An isoleucine on one of the target's strands is the landmark of this site, lying against both CDR1 and CDR2 of the starting binder. The target is a DUF2283 domain-containing protein from unclassified Methanosarcinaceae, possibly just one domain of it, and the binder is a 118-residue nanobody. Every structure and outcome here is a computed prediction, and none is a lab measurement.

Target sequence: MKSIELAPDSINYDLECDCLSVQFIDGKYEFSKEIGSVILDFGTELDGDTLVPLGFEIIDASTVFGCKKSSLTKNFLREMSIRLKISDKIVLSIQLMTLVRNQKLEKSVNAIGVNSSNIPGIDLGFNASGIGSVTA

Starting nanobody: QVQLQESGGGLVQAGGSLRLSCAASGSISSFSSMGWYRQAPGKEREFVAAITSVGYAAYADSVKGRFTISRDNAKNTVYLQMNSLKPEDTAVYYCAVDFFDEDFTEYWGQGTQVTVSS

A model of the two together, with the target as the first chain:
Amino acid sequence: MKSIELAPDSINYDLECDCLSVQFIDGKYEFSKEIGSVILDFGTELDGDTLVPLGFEIIDASTVFGCKKSSLTKNFLREMSIRLKISDKIVLSIQLMTLVRNQKLEKSVNAIGVNSSNIPGIDLGFNASGIGSVTA
Amino acid sequence: QVQLQESGGGLVQAGGSLRLSCAASGSISSFSSMGWYRQAPGKEREFVAAITSVGYAAYADSVKGRFTISRDNAKNTVYLQMNSLKPEDTAVYYCAVDFFDEDFTEYWGQGTQVTVSS
Repeated sequence: MKSIELAPDSINYDLECDCLSVQFIDGKYEFSKEIGSVILDFGTELDGDTLVPLGFEIIDASTVFGCKKSSLTKNFLREMSIRLKISDKIVLSIQLMTLVRNQKLEKSVNAIGVNSSNIPGIDLGFNASGIGSVTA
Repeated sequence: QVQLQESGGGLVQAGGSLRLSCAASGSISSFSSMGWYRQAPGKEREFVAAITSVGYAAYADSVKGRFTISRDNAKNTVYLQMNSLKPEDTAVYYCAVDFFDEDFTEYWGQGTQVTVSS
């Protein structure tokens, strides 16, 4: 499994539409695959022709994670871990840690789907920490 | 540390039905998916269906509308109801459990033969 550290600005939450989005890499978008409550985006790297996951979106994210909308904002969201494995199936786990009354609250979304688009084998982890660090 | 026992395979005529069962022994958490794969002679193993502990199910296109997966979390058992069977469904069917842990740990059963005669 290859693990990649994401910058905090790769994670965006739109409070008004309750939409969480995460960008893994810049690329030319080709298609999306809905896997459970997660919309996973695929495409090719800007200088390549290899099909890779570009990122994901979750609509109604507070409902999907079972938390307050504020918990997904950078005021409280602190960490996110994403695990994606693609073979004959697509297995996805998204874990986040947020603060509620200065105590850690962990939430996760797990999904499995069919690899009907014959995406080449992928085994990746993505981690983001320090998302809502207090600025000096 | 998870052992899987398939049952329900056999010989059936085209258009018929079978119900496969797979019981898991050992520790299964709510963070798992149970499912079925199949492998016909001379072919690669292919995904058939899977279901999470909360009931979200996914199906291969070749079986949608004909197969139904279900899960009894209290019994750690997954079922595959196979209707309108075709000779192309002939294969060894494997039960699998996938954990949503850091390594996506997976366990496999030994398989059960399904043969669909024309």

Numbering runs sequentially along each chain rather than following an antibody scheme. The isoleucine is target I112, and the site is mostly strands, with loop residues such as G36 alongside. Each candidate is compared with the baseline, meaning the best design so far.

## Candidate 1: F104->Q

Introduced into the binder's CDR3, F104->Q gives a lower predicted affinity. The original phenylalanine lies across target R83, L84, K85, V91, L92 and S93, while the glutamine variant has no reliable docked position. A flexible, polar amide is probably a poor replacement for a flat ring covering these strands.

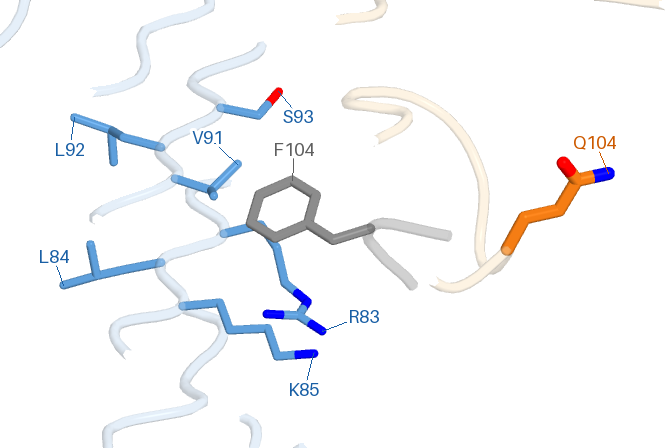
F104->Q, overlaid on the earlier pose, near target R83, K85 and V91, with the old side chain gray, the new one orange and target residues blue. Throughout, dashed lines are the polar contacts of just the one model drawn; the text follows the consensus of the predictions, so the two can differ.

## Candidate 2: F104->Y

Following F104->Y, the nanobody is predicted to bind less tightly. Tyrosine keeps the ring that covers target R83 to K85 and V91 to S93, yet the complex becomes uncertain. The added hydroxyl may lack room or a hydrogen-bonding partner.

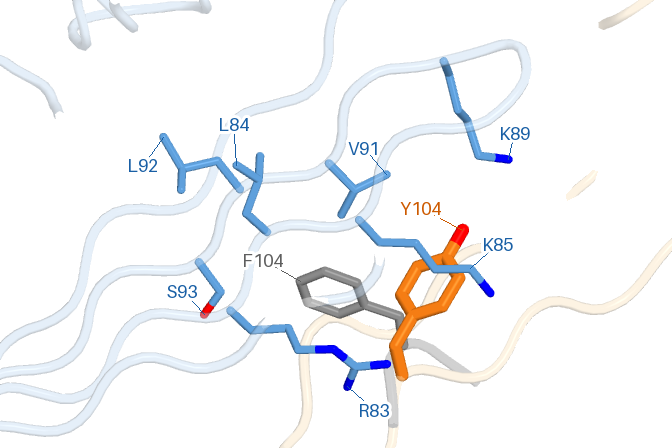
F104->Y with target R83, K85, K89 and V91.

## Candidate 3: F104->V

Checked in silico, F104->V looks like a downgrade. Valine is hydrophobic, but the model cannot place this variant with confidence. A short, branched side chain presumably cannot span the target surface that phenylalanine covers, so greasiness alone seems insufficient.

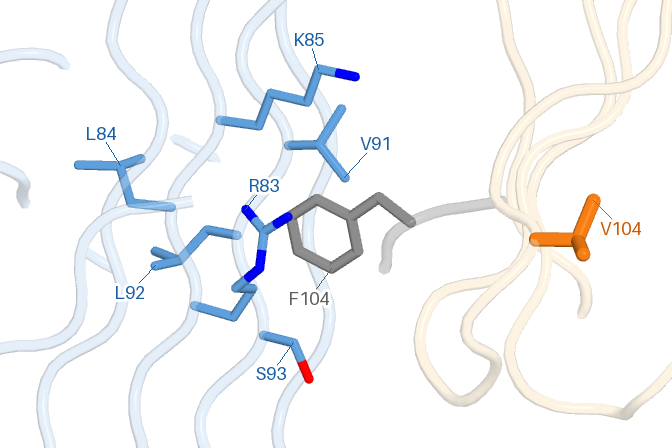
F104->V, overlaid on the earlier pose, with target R83, K85, V91 and S93.

## Candidate 4: A50->V

For A50->V in CDR2, the model expects binding to fall. Alanine rests against target I112, and with valine no dependable binding mode emerges. Branching right next to the backbone may be awkward here, though there are no trustworthy new contacts to confirm that.

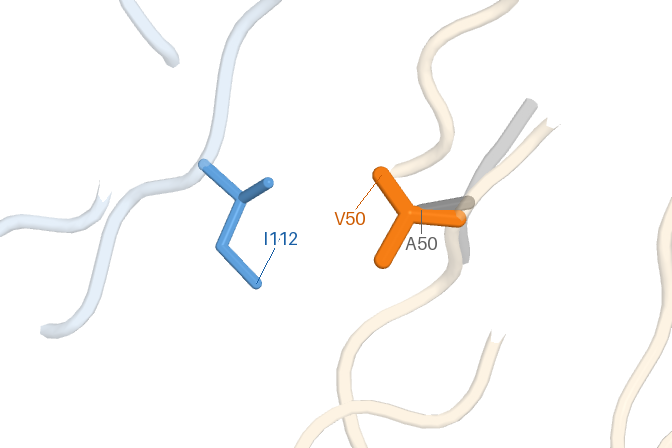
A50->V beside target I112.

## Candidate 5: S33->A

For the S33->A variant, predicted binding strength grows substantially. This CDR1 position touches target I112 both before and after, so the partner is unchanged. The likely gain comes from removing a hydroxyl, which is costly to shield from water against a hydrocarbon side chain. S33->A joins the baseline.

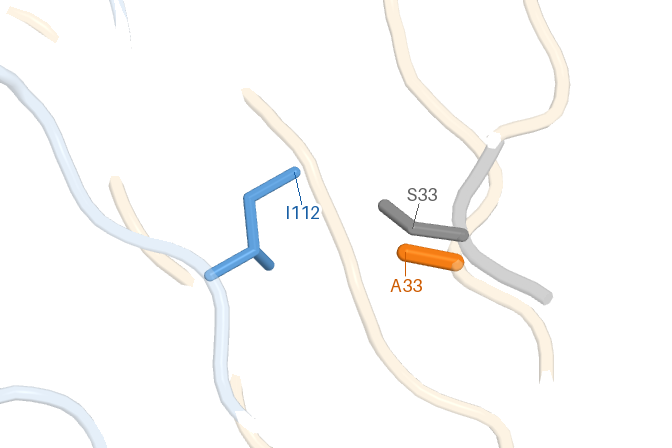
S33->A beside target I112.

## Candidate 6: A50->M

Introduced into the new baseline, A50->M reduces the computed affinity. Methionine meets target I112 just as alanine does, and gains no other partner. The contacts do not explain the loss, and the baseline keeps its alanine.

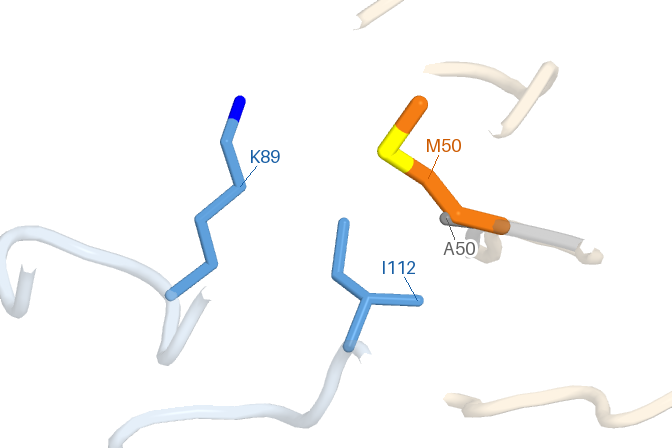
A50->M with target K89 and I112.

## Candidate 7: F100->H

Following F100->H in CDR3, the binder is expected to hold the target far less tightly. Phenylalanine sits against target V91, N110 and A111, whereas the histidine variant cannot be positioned reliably. A smaller, more polar ring probably suits the valine and alanine poorly.

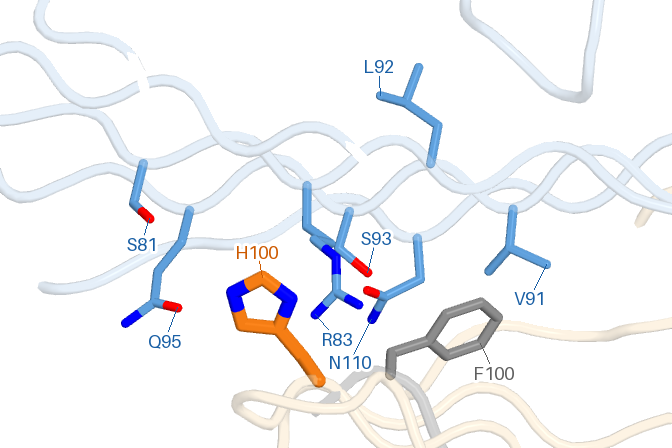
F100->H near target R83, V91, S93 and N110.

## Candidate 8: F100->Y

In silico, F100->Y looks like a major downgrade. The model loses confidence in the complex, although the ring that meets target V91, N110 and A111 is retained. Together with histidine, this suggests that the spot does not welcome polar atoms on the ring.

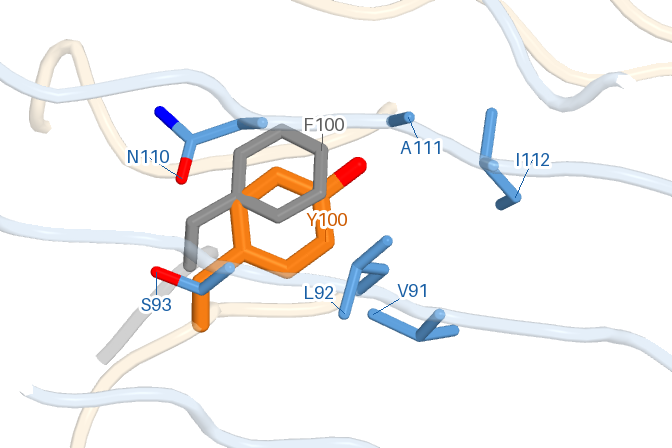
F100->Y with target V91, N110, A111 and I112.

## Candidate 9: E102->Q

For E102->Q in CDR3, the model expects binding to fall sharply. The glutamate touches target M1 and hydrogen-bonds through its own backbone to R83, while the variant has no convincing docked arrangement. Glutamine could make the same backbone bond, so that contact does not explain the result. Losing a negative charge near the positive R83 is a plausible cause.

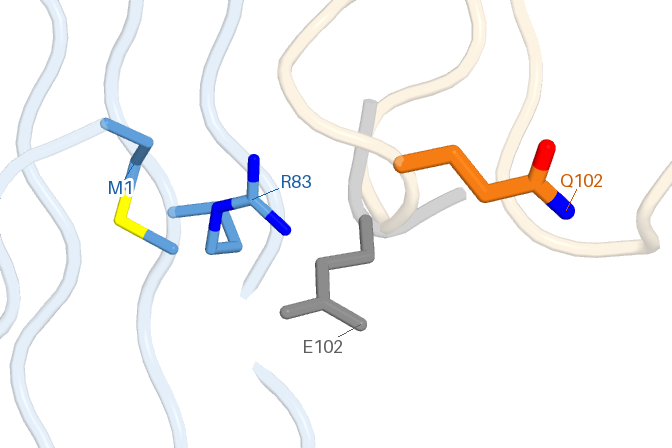
E102->Q with target M1 and R83.

## Candidate 10: Y56->I

For the Y56->I variant, modelled binding weakens. In the baseline, this CDR2 tyrosine leans on target I35 and G36 and hydrogen-bonds to the G36 backbone. Isoleucine only grazes G36 and S37, and its side chain cannot hydrogen-bond. Glycine leaves the backbone accessible, which likely favors a long, flat side chain with a polar tip.

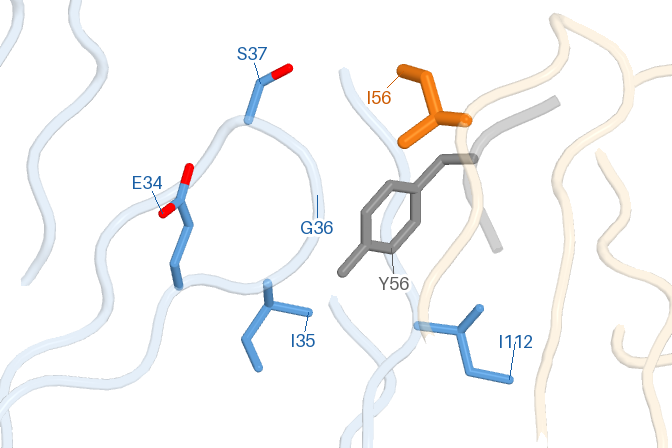
Y56->I with target I35, G36 and S37.

## Candidate 11: F104->N

Introduced into the binder, F104->N severely compromises the predicted affinity. The broad contact with target R83 to K85 and V91 to S93 gives way to an unresolved interface. Asparagine is both short and polar, so it probably combines the shortcomings of valine and glutamine.

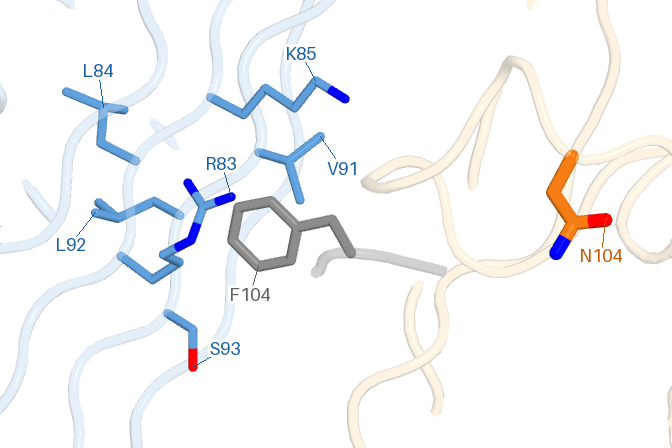
F104->N, overlaid on the earlier pose, with target R83, K85, V91 and S93.

## Candidate 12: F104->Y

Following F104->Y, now alongside S33->A, the nanobody is predicted to bind much less tightly than the baseline. Again the model finds no secure placement once the ring over target V91 and its neighbors carries a hydroxyl. The gain at binder position 33 does not rescue this substitution.

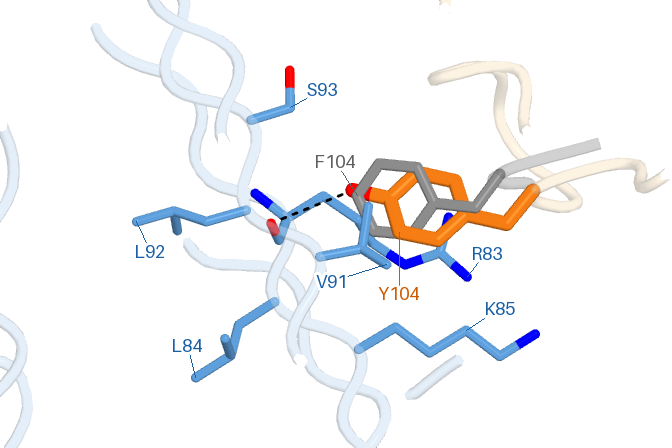
F104->Y with target R83, L84, K85 and V91.

## Candidate 13: D98->I

Checked computationally, D98->I in CDR3 looks like an upgrade. Aspartate forms a salt bridge with target K89, and isoleucine instead rests against that same lysine. Lysine has a long hydrocarbon stem beneath its charge, and covering it may be worth more than an ion pair that must compete with water. D98->I is carried forward with S33->A.

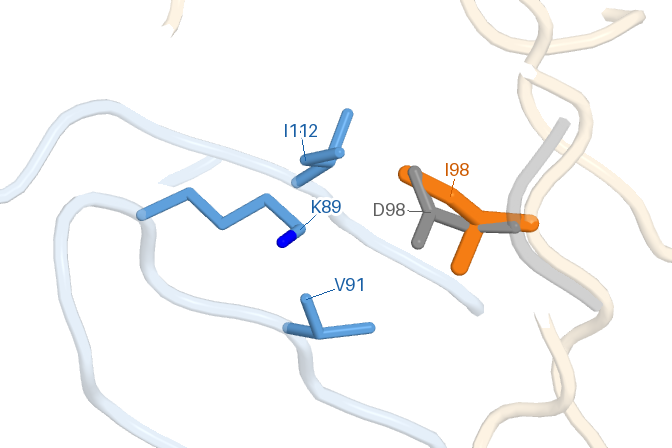
D98->I with target K89, V91 and I112.

## Candidate 14: A50->M

For A50->M on the baseline that now includes D98->I, the model expects binding to rise. Methionine again takes over alanine's contact with target I112, so the contacts do not explain the reversal from candidate 6. The backgrounds differ only at binder position 98. Perhaps a long, flexible, nonpolar side chain fits better once that aspartate is gone. A50->M enters the baseline.

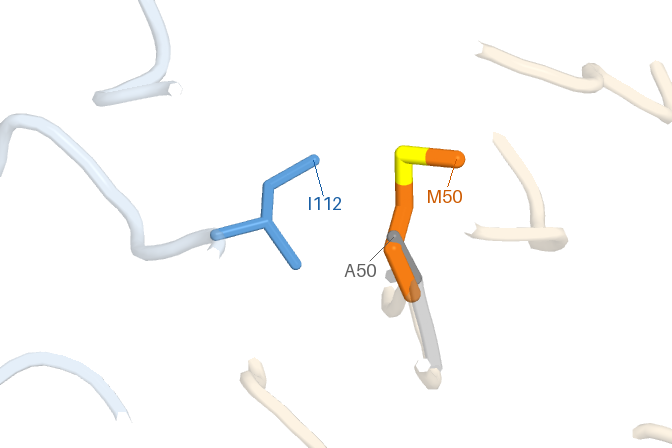
A50->M beside target I112.

## Candidate 15: M50->D

For the M50->D variant, computed binding strength shrinks drastically. Methionine offers target I112 a nonpolar surface, while aspartate leaves the model unsure how the proteins meet. Pressing a carboxylate against isoleucine would strip away its water without supplying a partner, which probably accounts for the loss.

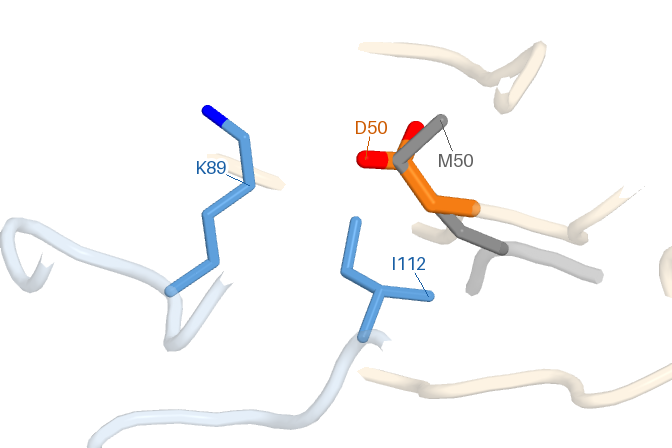
M50->D with target K89 and I112.

## Candidate 16: F100->V

Introduced into the binder, F100->V gives a much poorer predicted affinity. Phenylalanine's contact with target V91, N110 and A111 has no credible counterpart in the variant. Valine is nonpolar but far smaller, so with the histidine and tyrosine results it suggests that both size and nonpolarity matter.

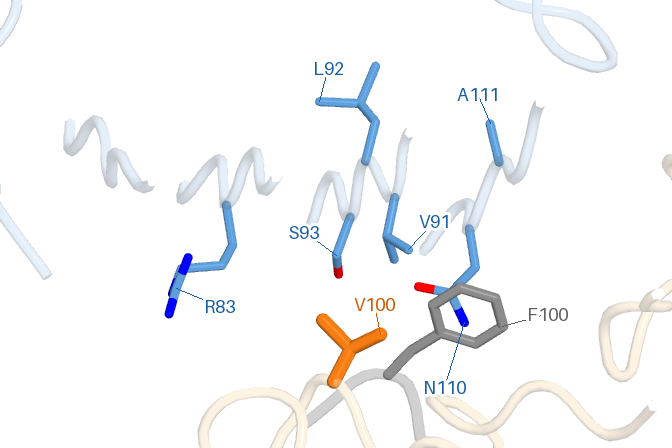
F100->V with target V91, N110 and A111.

## Candidate 17: F31->Y

Following F31->Y in CDR1, the nanobody is predicted to bind about as tightly as the baseline. Either ring merely brushes target S108 and N110. At the rim of the interface, the hydroxyl can probably stay in water at little cost or benefit. The baseline keeps F31.

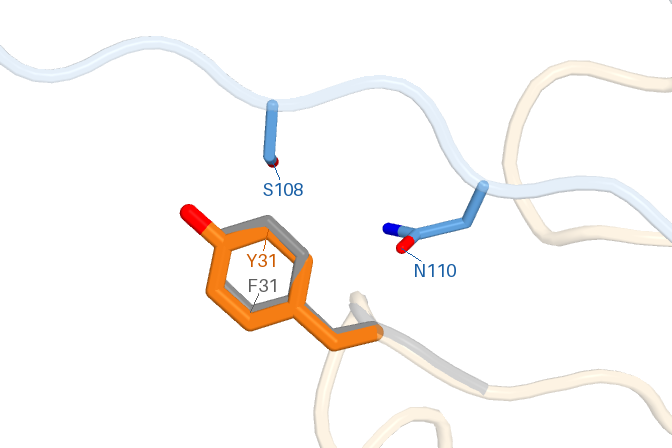
F31->Y with target S108 and N110.

## The resulting design

The best design overall carries S33->A, A50->M and D98->I. Its interface is confidently modelled, and it is predicted to bind far better than the starting nanobody.

Final sequence: QVQLQESGGGLVQAGGSLRLSCAASGSISSFSAMGWYRQAPGKEREFVAMITSVGYAAYADSVKGRFTISRDNAKNTVYLQMNSLKPEDTAVYYCAVIFFDEDFTEYWGQGTQVTVSS

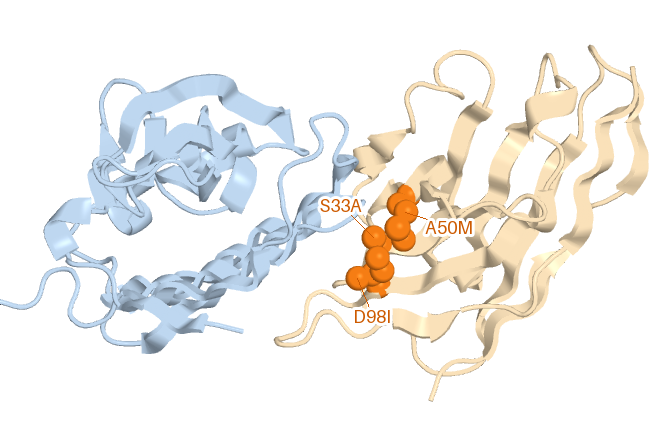
The final complex, with the target pale blue, the binder pale orange and the side chains that differ from the start as orange spheres.

## What this target wants

The predictions favor phenylalanine at binder positions 100 and 104, covering the strands around target V91. Every replacement tried there fares worse, even tyrosine, so avoid shrinking these rings or making them more polar.

Against target I112, the model prefers nonpolar side chains: alanine at binder position 33, and methionine at 50 when isoleucine occupies 98. Methionine loses with D98 still present, and valine and aspartate at 50 each lose in the background where they are tried.

Target K89 appears to suit a mix of nonpolar and polar partners. In the final model, binder I98 and F47 lie against it, while Y37 provides a hydrogen bond and E106 a salt bridge. Of these, only position 98 is varied, and there isoleucine is favored over aspartate.

The predictions also favor keeping binder E102, whose backbone bonds to target R83, and Y56, which in the final model touches target G36 and hydrogen-bonds to S37. An extra hydroxyl looks harmless at the peripheral binder position 31, but added polarity is disfavored where the nanobody covers target V91 and I112.